Biochemist: A methionine sits on a target helix in the middle of this site, with arginines and histidines nearby. The target is a bacterial XXXCH domain-containing protein, and the binder is a nanobody, numbered sequentially along its chain.

Target sequence: MDFQTLKGNMDEVFERILDKTNHGEQPELKDAQEFVRLCRLLHMQASEEWAAEAEDFAHLAEKFLQVLKEDDLQESIVIVESLDAAKDYCHRMFSL

Starting nanobody: EVQLVESGGGLVQPGGSLRLSCAASGRTFGILAMGWFRQAPGKGRELVASIELENGKTYYPDSVEGRFTISRDNAKRMVYLQMNSLRAEDTAVYYCAALAVNEDGTSSMYWGQGTQVTVSS

Structural biologist: That methionine is the target's M44. Every structure and binding effect here is inferred by computation, not measured.

Biochemist: The first step is L32→F + T106→I + M109→L. In CDR1, L32 rests on the target's R40. In CDR3, T106 grazes target H59 and E62, and M109 lies against M44.

Structural biologist: The modelled interaction gets stronger, making this the working design. F32 spreads across target R37, R40 and L41, I106 packs on H59, and L109 only brushes H43 and M44. An aromatic ring plausibly suits the long arginine side chains, but the three substitutions share the credit.

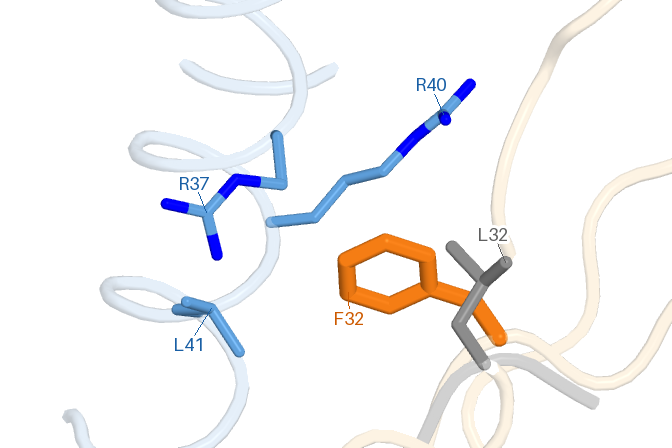
L32→F beside target R37, R40 and L41, with the old side chain gray, the new one orange and target residues blue. Here and below, any dashes link polar atoms that lie close in one sampled model; the text follows the consensus of the predictions, so the two can differ.

Biochemist: What about F32→Q + L99→V? F32 covers that arginine and leucine patch, and L99 in CDR3 touches target R40 and H43.

Structural biologist: This is expected to be a much weaker binder. No reliable pose emerges, so there are no new contacts to read. Losing the ring and shortening the leucine could each strip packing from around R40.

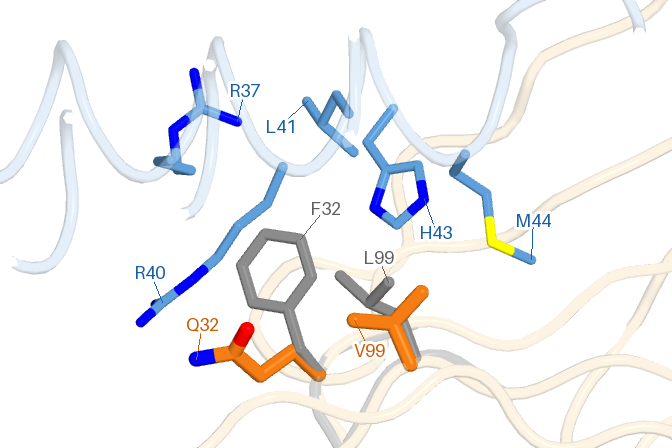
F32→Q + L99→V on the earlier pose, with target R37, R40, L41, H43 and M44.

Biochemist: And S107→T? This CDR3 serine hydrogen bonds to target H59 and E62 through its backbone, and to E62 through its hydroxyl.

Structural biologist: It comes out far behind in the prediction. T107 loses those bonds and leans on target R40, while the pose shifts and F32 leaves R40 and L41. Threonine keeps a hydroxyl, so its extra methyl probably doesn't fit the serine's arrangement.

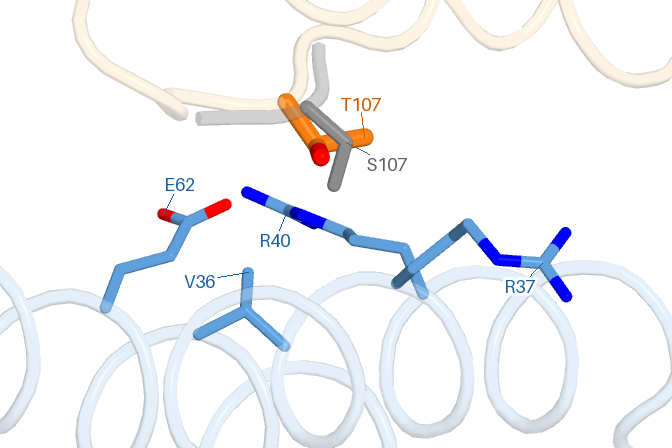
S107→T with the old binder overlaid on the new pose, near target V36, R37, R40 and E62.

Biochemist: How does F29→D fare? F29 is in CDR1 and has no steady contact with the target.

Structural biologist: It is predicted to boost binding and joins the working design. D29 makes no steady contact either, so the contacts leave the gain unexplained.

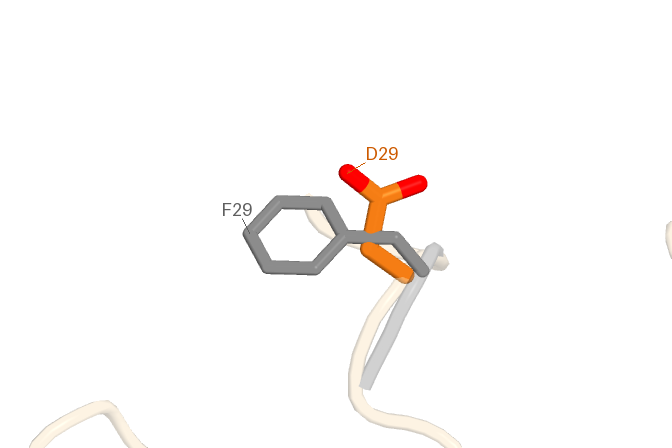
F29→D, with no target residue close enough to be drawn.

Biochemist: Take G35→Y + D104→E. G35, at the end of CDR1, just reaches target M44, and D104 in CDR3 grazes target Q66.

Structural biologist: The pair is predicted to be severely damaging, and the complex cannot be placed with confidence. Tyrosine may crowd the space beside M44, though the longer acid's effect can't be separated out.

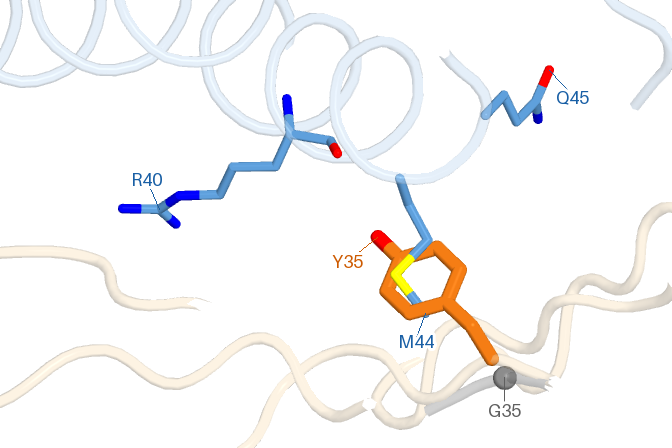
G35→Y on the earlier pose, with target R40, M44 and Q45.

Biochemist: What happens with S107→Y, replacing the serine bonded to target H59 and E62?

Structural biologist: The modelled interaction gets much weaker. Y107 lies against target V36, R37, R40 and E62, but the serine's hydrogen bonds vanish and the pose moves. The nanobody's framework R45 also loses its backbone bond to target E48. As with threonine, added bulk seems to displace the loop.

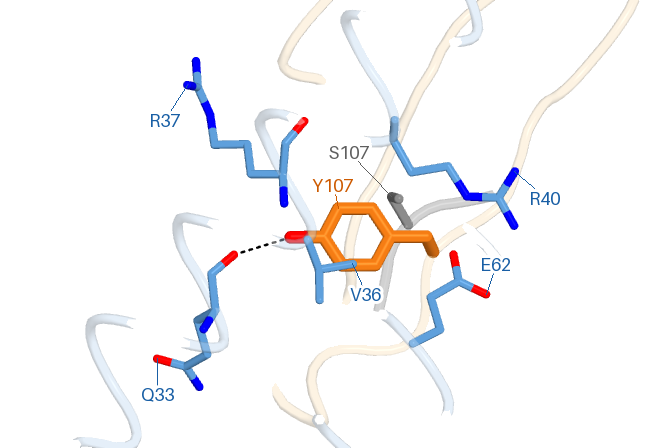
S107→Y with the old binder overlaid on the new pose, near target Q33, V36, R37, R40 and E62.

Biochemist: Consider F32→G + S107→V. The ring covers target R37, R40 and L41, and the serine bonds to H59 and E62.

Structural biologist: Together they are predicted to diminish binding sharply, leaving no dependable pose. Glycine offers no side chain for packing, and valine is branched like threonine but has no hydroxyl. Either could be responsible.

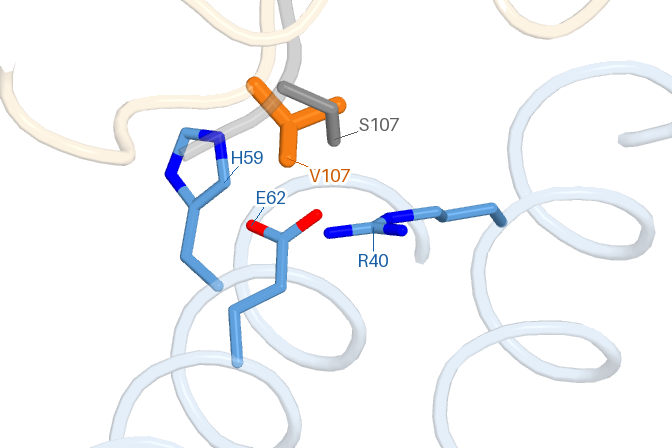
S107→V on the earlier pose, with target R40, H59 and E62.

Biochemist: What of K57→D + L109→K? K57 in CDR2 sits close to the likewise positive R37 of the target, and L109 lies by target H43 and M44.

Structural biologist: This comes out ahead in the prediction and becomes the working design. D57 hydrogen bonds to the backbone of target M1. K109 packs on M44 and bonds to the backbone of H43 and M44, and the nanobody's S107 gains a bond to H43. Relieving repulsion may help, as may offering an amine to carbonyls near a helix end, but neither substitution is isolated.

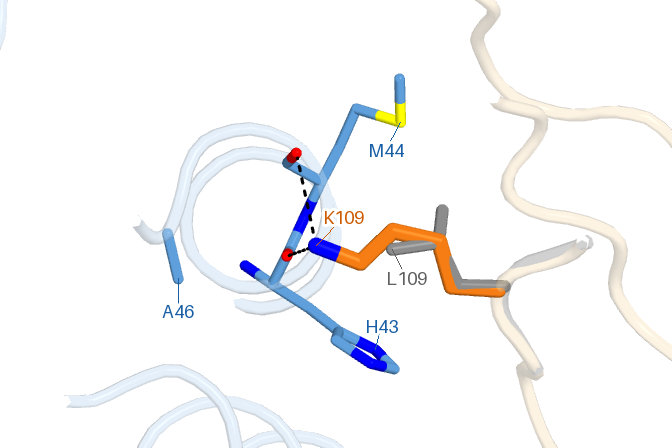
L109→K beside target H43, M44 and A46.

Biochemist: Now G35→L + T58→Y. G35 is marginally in touch with target M44, and T58 in CDR2 pairs backbone to backbone with target M1.

Structural biologist: A far weaker binder is expected, with no trustworthy pose. Leucine may crowd position 35, as suspected for tyrosine, or the new ring at 58 may disturb the backbone pairing.

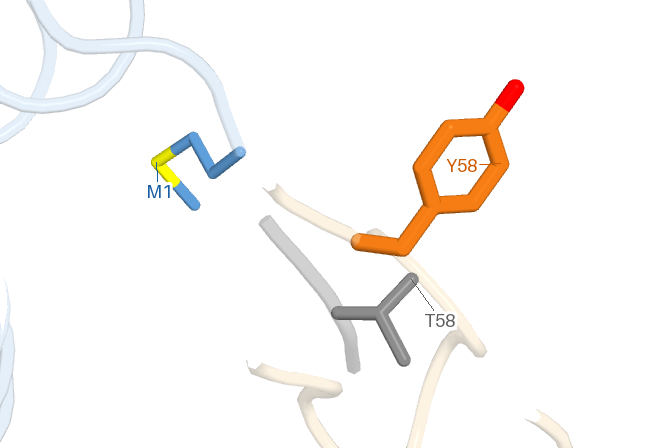
T58→Y beside target M1.

Biochemist: How about K109→W? The lysine packs on target M44 and bonds to the backbone there and at H43.

Structural biologist: The modelled interaction gets weaker. W109 packs on both residues and hydrogen bonds to H43, but the lysine's bonds to the backbone go, as does the one from binder S107 to H43. A slender, flexible donor probably reaches those carbonyls better than a rigid ring.

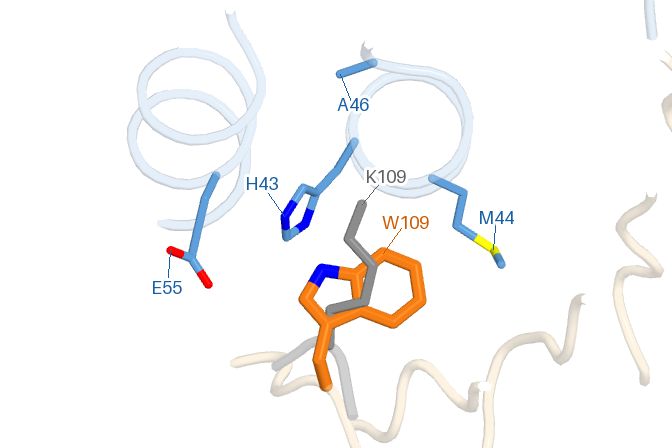
K109→W beside target H43, M44, A46 and E55.

Biochemist: Then F32→L + V101→D + I106→T. F32 spans target R37, R40 and L41, V101 in CDR3 rests on R40, and I106 on H59.

Structural biologist: The combination falls behind in the prediction. L32 reaches only R40, D101 scarcely touches it, and T106 gives up the packing on H59. The aspartate forms no salt bridge, so nonpolar contact seems to be lost with little in return. The blame can't be divided.

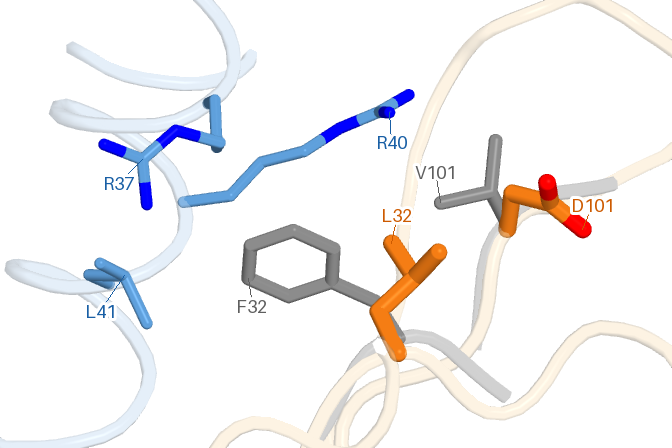
F32→L + V101→D beside target R37, R40 and L41.

Biochemist: And S50→N + N55→K, both in CDR2? S50 skims target M44 and Q45, and N55 skims R37.

Structural biologist: They are predicted to be tolerated, with no real change, so the working design stands. N50 hydrogen bonds to Q45, while K55 packs on R37 but brings a like charge close. Binder D57 and T58 lose their bonds to target M1. Gains and losses may cancel.

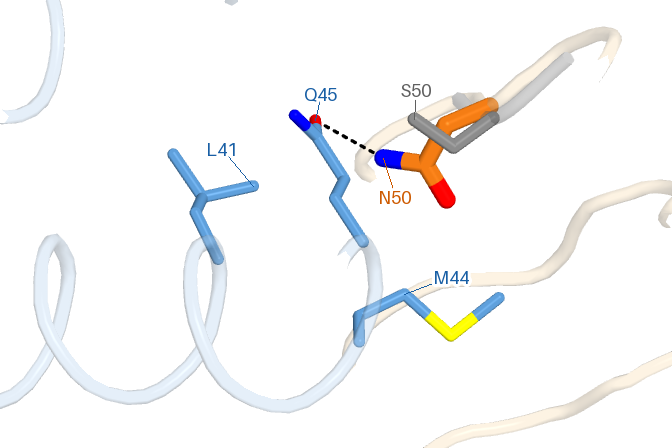
S50→N beside target L41, M44 and Q45.

Biochemist: What does Y59→E do? This CDR2 tyrosine lies against target M1, D2 and Q45.

Structural biologist: The modelled interaction stays about level, and the tyrosine is kept. E59 touches the same residues and adds a hydrogen bond to the backbone of D2. The ring appears dispensable here.

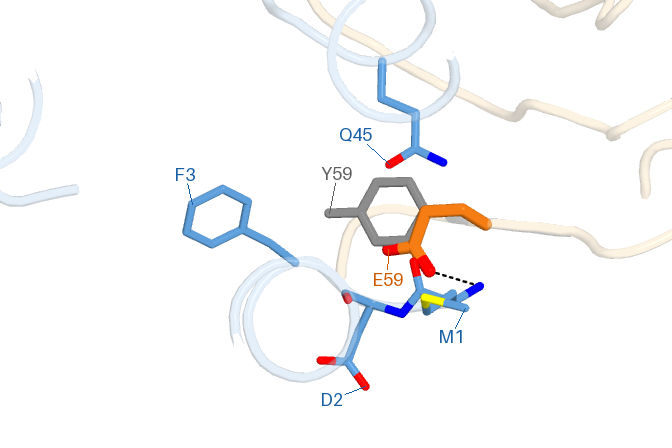
Y59→E beside target M1, D2, F3 and Q45.

Biochemist: What about F32→Y, at the ring covering target R37, R40 and L41?

Structural biologist: It is predicted to diminish binding. Y32 packs on the same residues, so the contacts don't account for the drop. Perhaps the hydroxyl is partly buried without a partner.

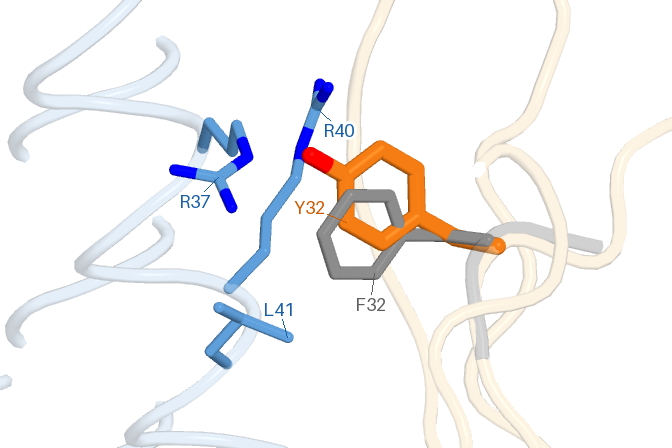
F32→Y beside target R37, R40 and L41.

Biochemist: Take E52→M + A97→D. E52 in CDR2 forms a salt bridge with target R37 and packs on it and L41. A97 in CDR3 lightly touches M44.

Structural biologist: The prediction puts this far behind. M52 has no salt bridge and hardly reaches L41, D97 presses on M44, and binder F32 loses R37 and L41. Removing a charge pair and setting an acid against methionine could both be costly.

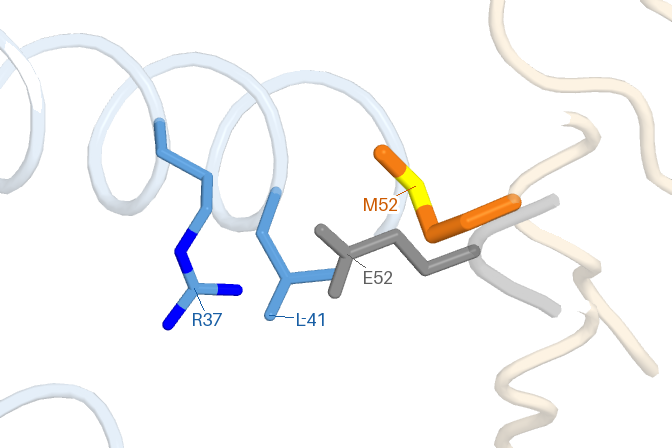
E52→M beside target R37 and L41.

Biochemist: And G35→D + G105→N? G35 sits at the fringe of target M44, and G105 in CDR3 bonds through its backbone to target R40.

Structural biologist: This is expected to be a weaker binder. N105 keeps that bond and adds another to R40, while D35 packs on M44. However, the nanobody's F37 loses M44, and its R45 and D57 lose their bonds to target E48 and M1. Crowding at 35 would fit all three replacements there, though none comes alone.

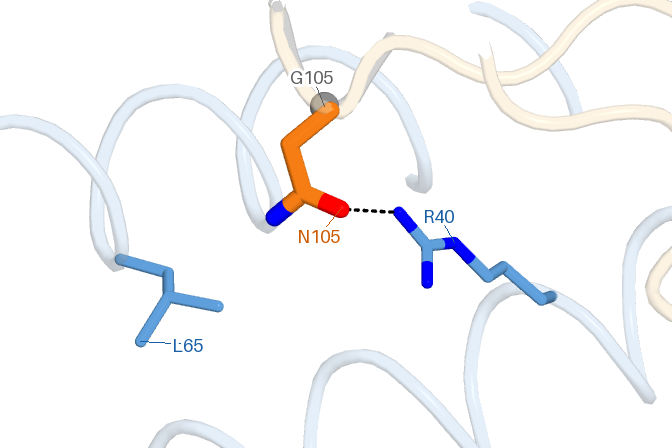
G105→N beside target R40 and L65.

Biochemist: Which design is best overall?

Structural biologist: The one carrying F29→D + L32→F + K57→D + T106→I + M109→K. It is predicted to bind far more strongly than the start, with a confidently modelled interface.

Final nanobody: EVQLVESGGGLVQPGGSLRLSCAASGRTDGIFAMGWFRQAPGKGRELVASIELENGDTYYPDSVEGRFTISRDNAKRMVYLQMNSLRAEDTAVYYCAALAVNEDGISSKYWGQGTQVTVSS

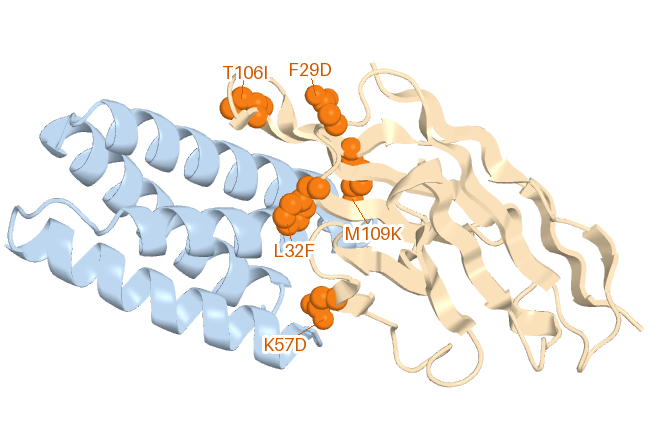
The whole final complex, with the target pale blue, the binder pale orange and side chains that differ from the start as orange spheres.

Biochemist: So what does this target want from a binder?

Structural biologist: The predictions favor phenylalanine at binder position 32 over target R37, R40 and L41, and a small serine at 107 bonding to H43, H59 and E62. Target M44 is enclosed by binder A33, F37, L99 and K109, the lysine also bonding to the target backbone. The best design pairs binder E52 with target R37, sets V101 and I106 against target R40 and H59, and holds target M1 with D57 and T58, though these are only changed in combinations. Aspartate at binder 29 is favored for unclear reasons, while 50, 55 and 59 show some latitude.

The predictions argue against anything larger than serine at 107, tyrosine at 32 and tryptophan at 109. Less certainly, they discourage shrinking 32, filling the space at G35, dropping the E52 salt bridge or placing acids against the target's M44.